# Reading the interface of a minibinder against an Hsp90 activator homologue

Target sequence: MSTTTITKTIFLEAPRAVVWTFLTEKEKLARWFHPAEHDLKEGADYTLLDHHGDMSRICWGKVLEMRPYDSLVYTFTVKPLKGAMTTVRWTLEDAAGGTRLTLTHEGIEQAAGEAAFMMLSALDAGWDVHFGKFREAAKIPVAA

Starting binder sequence: SKVEADVTLKNGSKLVLKKSGDLIVTADGETKTYSKDASDKELFKLFFNNTEFFKSEEAYLILKKAYPKYEAVVDFWYLNFKGQQ

Modelled complex:
Amino acid sequence: MSTTTITKTIFLEAPRAVVWTFLTEKEKLARWFHPAEHDLKEGADYTLLDHHGDMSRICWGKVLEMRPYDSLVYTFTVKPLKGAMTTVRWTLEDAAGGTRLTLTHEGIEQAAGEAAFMMLSALDAGWDVHFGKFREAAKIPVAA
Amino acid sequence: SKVEADVTLKNGSKLVLKKSGDLIVTADGETKTYSKDASDKELFKLFFNNTEFFKSEEAYLILKKAYPKYEAVVDFWYLNFKGQQ
């Protein structure tokens, strides 16, 4: 049973509708996370590819819920976890004309077993790197 | 004892894996030895303080061989750093 959750919050200038495209469209996912085989679709499996290697699958799971512009939930595993599933939850909230984006990532301790602390630390650091890229990719040009 | 594998990075940092299972790490002018039975606390310090090794495929493979119990963590750390992230 997992009791530790990674939680990250970032603020983006873009409105929720734009941020949503970066979470769900394959071309936008490739700009900050990993290339996807397809846009995410509720109830469907998804696969992200290892663009720094042989383009094999690196992350995959099933999209559990999609509430456009509000929330996205999917199961999530990464190649080193060898199919052990975790859960990633994204929530989007309006914030002074931009978006407050919150990630929660749960189930990591159960999936990682004995290596739980180090895997939590590694996933935490990995999300920080991706969020830096997300912020850069989702910047809005100065409005007229 | 006999060397199983070694690598020296461009910055001079070095890994030497002994056939005994000892890993000798040279970085920042210091040398430390980690046993095959190093604790999680020791391995956390090894991985967190020496992320430059995870930018090298050769060094990554040595670390993976040294700590097969933590293969998933070593693989994930390499994924984090191999792309100049």

The target is an Activator of Hsp90 ATPase homologue 1/2-like C-terminal domain-containing protein from Pseudomonadota, or possibly one domain of it. The site centres on a largely helical stretch from target Ala115 to Lys133, rich in nonpolar residues such as Phe117, Met118, Met119, Ala122 and Val129. It also takes in target Asp50, His52, Ile58, Val78 and Pro80. The 85-residue binder meets this surface mainly through helices 1 and 4.

All structures and binding effects here are computed predictions, not experimental measurements. Each design is compared with its parent, the highest-ranked design up to that point.

## 1. Asn80Ile

Binder Asn80, in helix 4, hydrogen-bonds to the backbone of target Ala122. What does isoleucine do in its place?

Prediction: The predicted affinity increases, and this design becomes the parent. Ile80 lies against target Gly126, Val129 and His130, suggesting that nonpolar packing here is worth more than the hydrogen bond.

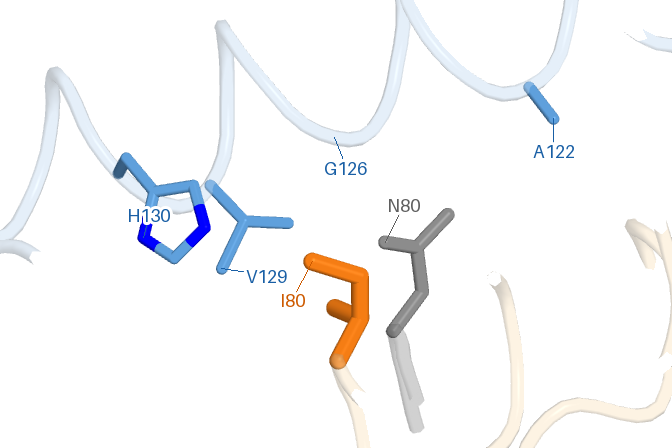
Asn80Ile with target Ala122, Gly126, Val129 and His130; close-ups show the old side chain in gray, the new in orange and target residues in blue. Dashes in these pictures mark polar contacts in a single prediction; some don't hold up in repeat predictions, and the text doesn't count them.

## 2. Glu71Asp

Glu71, in binder helix 4, just brushes target Lys82. What follows from shortening it to aspartate?

Prediction: Predicted affinity decreases, so Glu71 stays. The binder can no longer be placed reliably. A shorter acid may reach the lysine less easily or support the helix less well, but so faint a contact explains little.

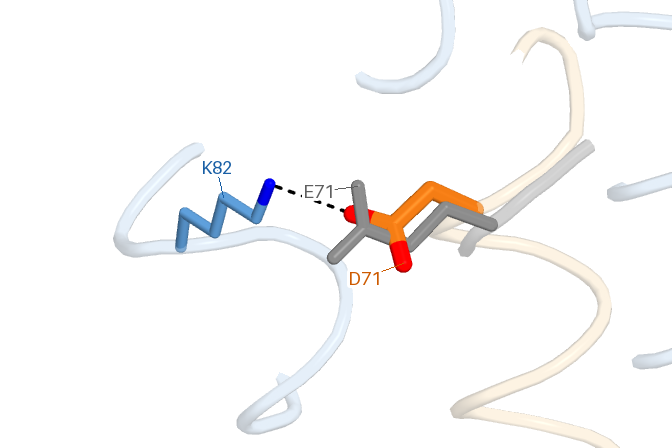
Glu71Asp with target Lys82.

## 3. Lys69Glu

Binder loop residue Lys69 grazes target Glu114 in the parent. How does reversing its charge affect the design?

Prediction: The mutation decreases predicted affinity and is dropped. No dependable bound arrangement emerges; repulsion between the two glutamates is a plausible cause.

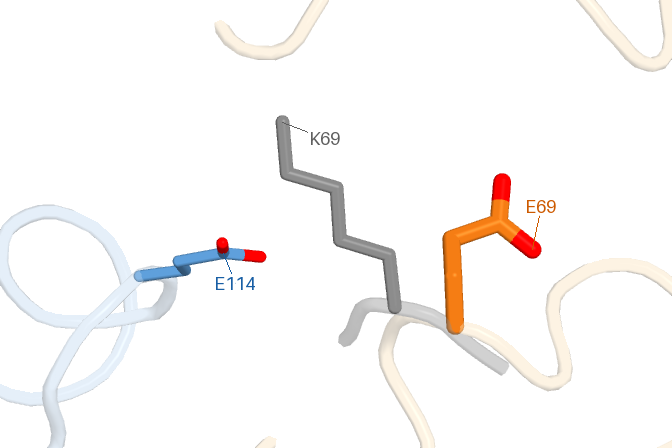
Lys69Glu with target Glu114.

## 4. Ile80Asp

Ile80, in binder helix 4, rests on target Gly126, Val129 and His130. What happens with aspartate there?

Prediction: Predicted affinity decreases sharply, and Ile80 is retained. The binder's placement becomes uncertain. Burying a charge against this mostly nonpolar patch probably means shedding water with little in return.

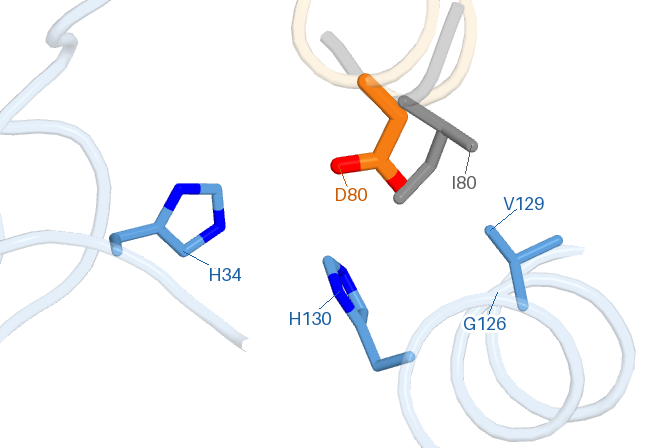
Ile80Asp with target His34, Gly126, Val129 and His130.

## 5. Phe47Tyr

Binder Phe47, in helix 1, sits against target Met118. What is the effect of adding a hydroxyl to its ring?

Prediction: Predicted affinity is essentially unchanged, and the parent keeps Phe47. Tyrosine also meets Met118, so the shared ring appears to be what counts.

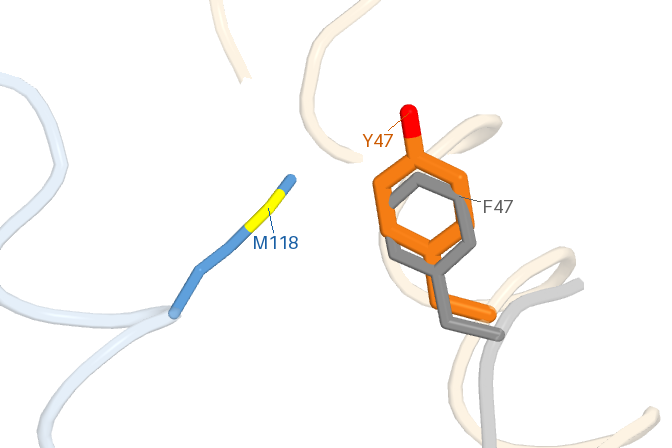
Phe47Tyr with target Met118.

## 6. Ala72Asp

Ala72, in binder helix 4, touches target Pro80. How does aspartate compare?

Prediction: It decreases predicted affinity, so alanine remains. The bound position is too uncertain to assign contacts. The nonpolar proline ring likely suits a methyl group better than a carboxylate.

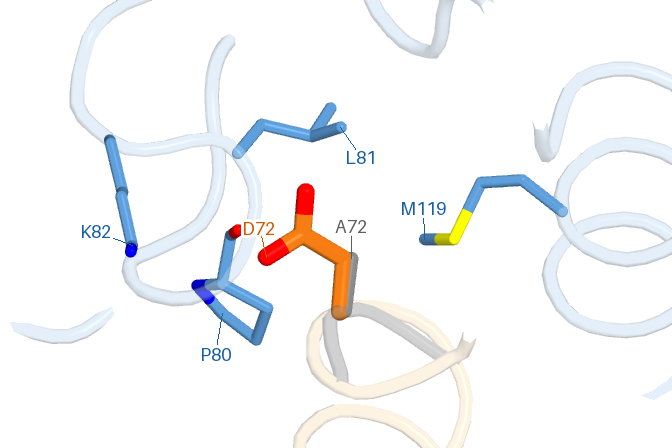
Ala72Asp, overlaid on the parent's pose, with target Pro80, Leu81, Lys82 and Met119.

## 7. Phe48Arg

Binder Phe48, in helix 1, contacts target Ser121 and Ala122. What comes of exchanging the ring for a flexible, positively charged side chain?

Prediction: Predicted affinity increases, and Arg48 is carried forward. It has no consistent target partner in this model, and binder Ile80 loses contact with target His130, so the contacts do not explain the gain. Arginine may simply suit a partly exposed position better.

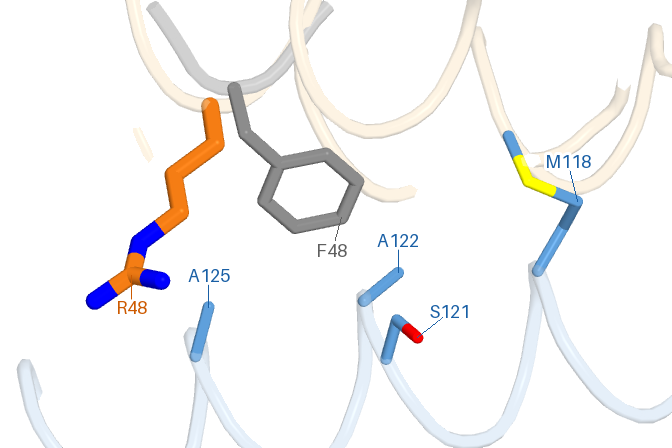
Phe48Arg with target Met118, Ser121, Ala122 and Ala125.

## 8. Gly83Leu

Gly83, in the loop after binder helix 4, makes only glancing contact with target His52. What does a leucine side chain do here?

Prediction: There is a large decrease in predicted affinity, and glycine stays. Yet Leu83 reaches target His52 and Lys133, and binder Gln84 gains contact with target Val129. The end of the helix may need a backbone shape that glycine adopts more readily.

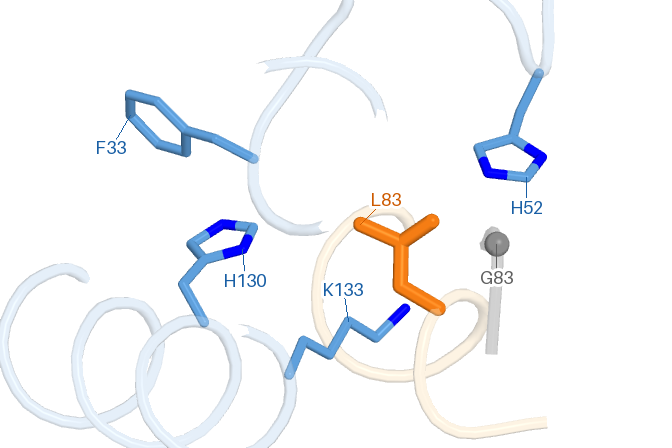
Gly83Leu with target Phe33, His52, His130 and Lys133.

## 9. Phe76Val

Binder Phe76, in helix 4, lies among target Val78, Pro80, Ala122 and Leu123. How does the smaller valine fare?

Prediction: Predicted affinity increases greatly, making this the new parent. Val76 contacts target Pro80, Met119 and Ala122, while binder Gln84 picks up target Val129. A compact side chain may let the helix settle more comfortably into the site.

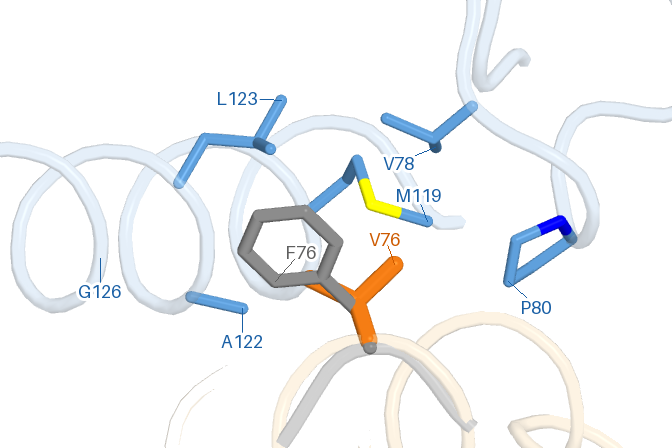
Phe76Val with target Val78, Pro80, Met119, Ala122, Leu123 and Gly126.

## 10. Leu79Trp

Leu79, in binder helix 4, leans on target Ile58 and Pro80. What results from placing tryptophan there?

Prediction: Predicted affinity decreases, and Leu79 is kept. Trp79 hydrogen-bonds to target His34 and lies against His34, Ile58, Cys59 and Val78, but leaves Pro80. The new contacts may not repay that loss or the cost of fitting a bulky ring.

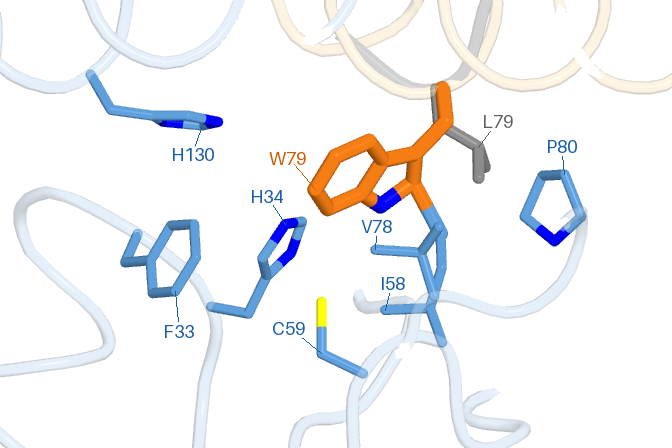
Leu79Trp with target residues including His34, Ile58, Cys59, Val78 and Pro80.

## 11. Lys41Glu+Phe44Ala+Ile80Thr

In binder helix 1, Lys41 has no regular target partner, while Phe44 covers target Phe117, Met118 and Ser121. Binder Ile80, in helix 4, meets target Gly126 and Val129. What do the three mutations do together?

Prediction: They increase predicted affinity, and all three pass into the parent. Glu41 skims target Phe117, Ala44 retains only faint contact with its old partners, and Thr80, branched like isoleucine, keeps both of its own. Binder Asp40 now meets target Phe117 and Met118, and binder Leu43 meets Met118. Removing the ring may let helix 1 reseat, but no single mutation can be credited.

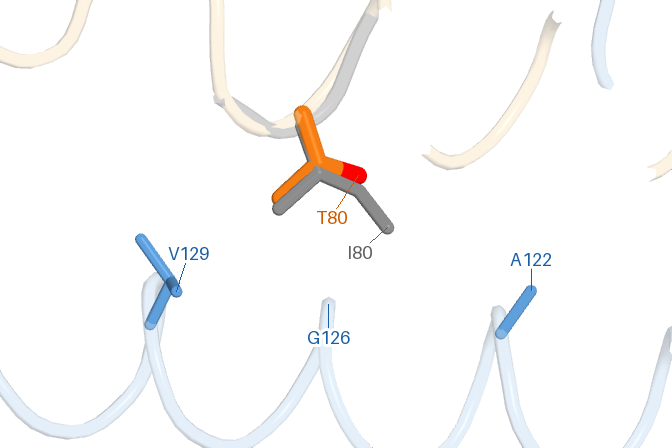
Ile80Thr with target Ala122, Gly126 and Val129.

## 12. Glu4Ala+Ser56Asp+Trp77Tyr

Binder Glu4, in strand 1, and Ser56, in a loop, make no lasting target contact. Binder Trp77, in helix 4, spans target Ala122 and Ala125. How does changing all three compare with the parent?

Prediction: Predicted affinity stays about level, and none is adopted. Tyr77 keeps only Ala122. Binder Arg48 gives up a hydrogen bond it makes to target Ser121 in the parent, gaining contact with target Ala125 and a salt bridge to Asp128. These shifts may offset one another.

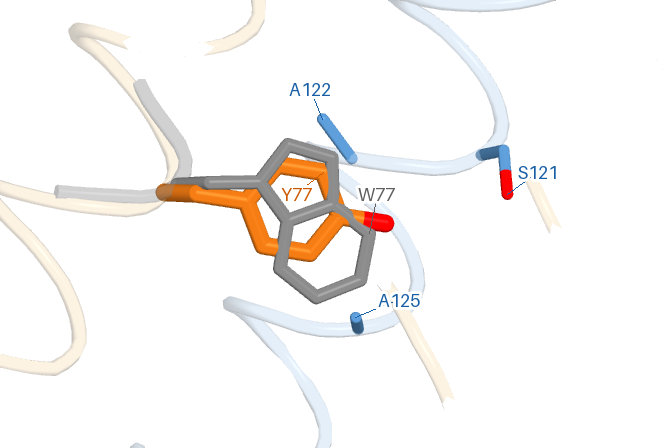
Trp77Tyr with target Ser121, Ala122 and Ala125.

## 13. Lys65Leu

Lys65, in binder helix 3, has no persistent contact with the target. What is the effect of leucine?

Prediction: There is no appreciable change in predicted affinity, so the parent stands. Leu65 does not engage the target either, consistent with a position outside the interface.

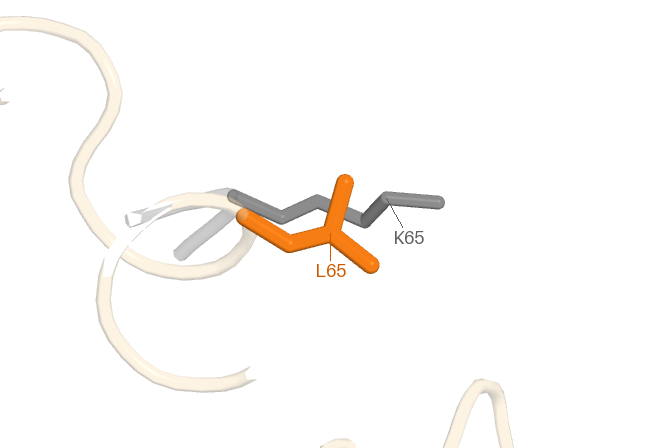
Lys65Leu, with no target residue near enough to draw.

## 14. Asp40Phe+Ala72Trp+Leu79Phe

Binder Asp40, in helix 1, contacts target Phe117 and Met118. In binder helix 4, Ala72 and Leu79 both touch target Pro80, and Leu79 also reaches target Ile58. What happens when all three become aromatic?

Prediction: Predicted affinity decreases steeply, and the set is discarded. No reliable placement of the binder is found. The added bulk may crowd the interface, though the mutations' separate effects are unknown.

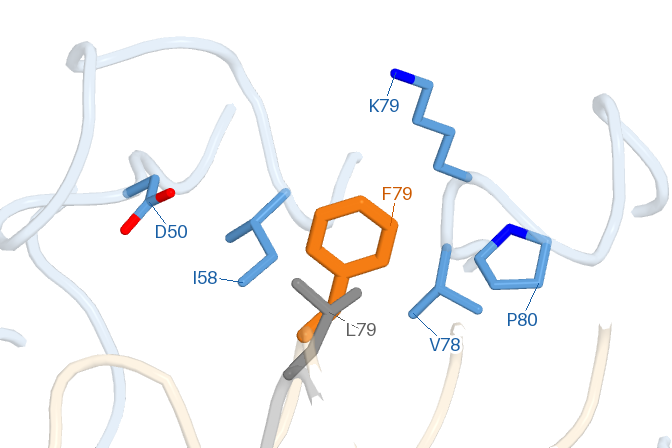
Leu79Phe with target Asp50, Ile58, Val78, Lys79 and Pro80.

## 15. Val73Tyr

Val73, in binder helix 4, sits against target Met118 and Met119. What does tyrosine bring?

Prediction: A large decrease in predicted affinity leaves Val73 in place. Tyr73 contacts target Met118 and Ala122 but not Met119, and binder Arg48 loses its hydrogen bonding to the side chain and backbone of target Ser121. The ring probably displaces its neighbours.

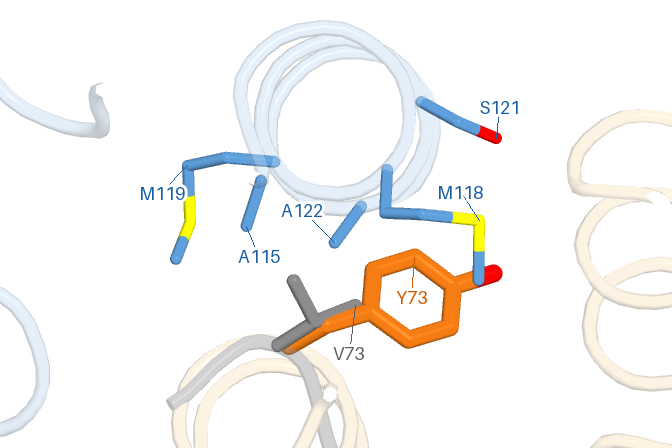
Val73Tyr with target Ala115, Met118, Met119, Ser121 and Ala122.

## 16. Phe47Val

Binder Phe47, in helix 1, still rests on target Met118. How does valine perform here?

Prediction: Predicted affinity decreases, and Phe47 is retained. Val47 makes no sustained target contact. Since tyrosine is tolerated, the position seems to need enough length to reach Met118.

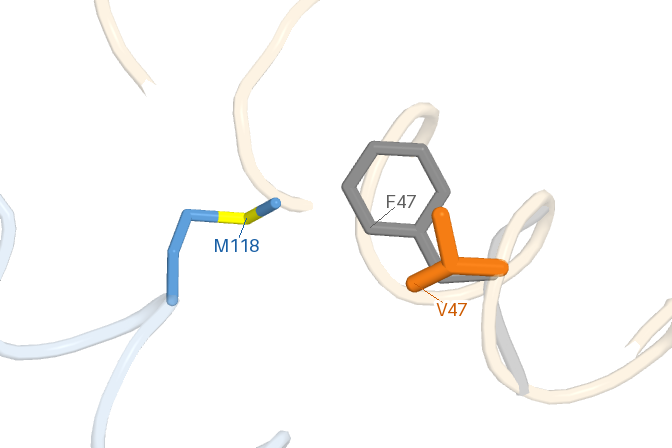
Phe47Val with target Met118.

## The highest-ranked design

Design 11 ranks best, with predicted affinity far above that of the start, from which it differs by Lys41Glu+Phe44Ala+Phe48Arg+Phe76Val+Asn80Thr. Its interface is modelled with confidence.

Final binder sequence: SKVEADVTLKNGSKLVLKKSGDLIVTADGETKTYSKDASDEELAKLFRNNTEFFKSEEAYLILKKAYPKYEAVVDVWYLTFKGQQ

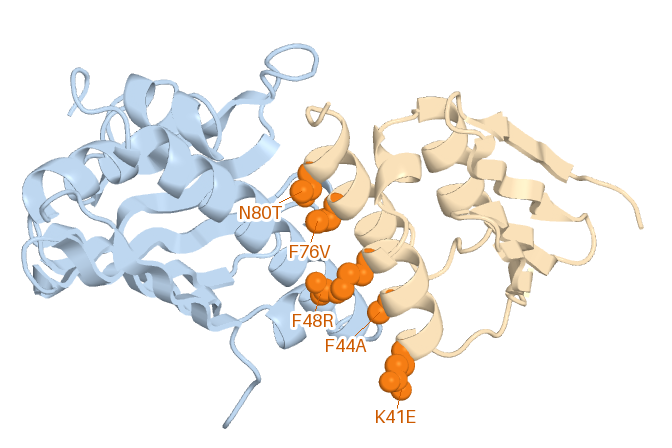
The final complex, with the target pale blue, the binder pale orange and side chains that differ from the start as orange spheres.

## What this target wants from a binder

The predictions favor compact nonpolar side chains along binder helix 4: Ala72, Val73, Val76 and Leu79 together cover target Ile58, Pro80, Met118, Met119 and Ala122. Binder position 80 suits an uncharged, branched residue facing target Gly126 and Val129, either isoleucine or, tested only in combination, threonine. In the final model, binder Trp77 lays a ring over target Ala122 and Ala125, and binder Lys82 forms a salt bridge with target Asp50.

On binder helix 1, the predictions favor an aromatic residue at 47, which joins Asp40, Leu43 and loop residue Tyr70 around target Met118. They prefer arginine to phenylalanine at 48, where the final model shows hydrogen bonding to target Ser121 and a salt bridge to target Asp124.

They argue against acids at binder positions 69, 72 and 80, tyrosine at 73, phenylalanine at 76 and tryptophan at 79, and against shortening Phe47 or Glu71 or replacing Gly83 with leucine. At this site, predicted affinity appears to depend more on how well a side chain fits than on how much of the target it touches.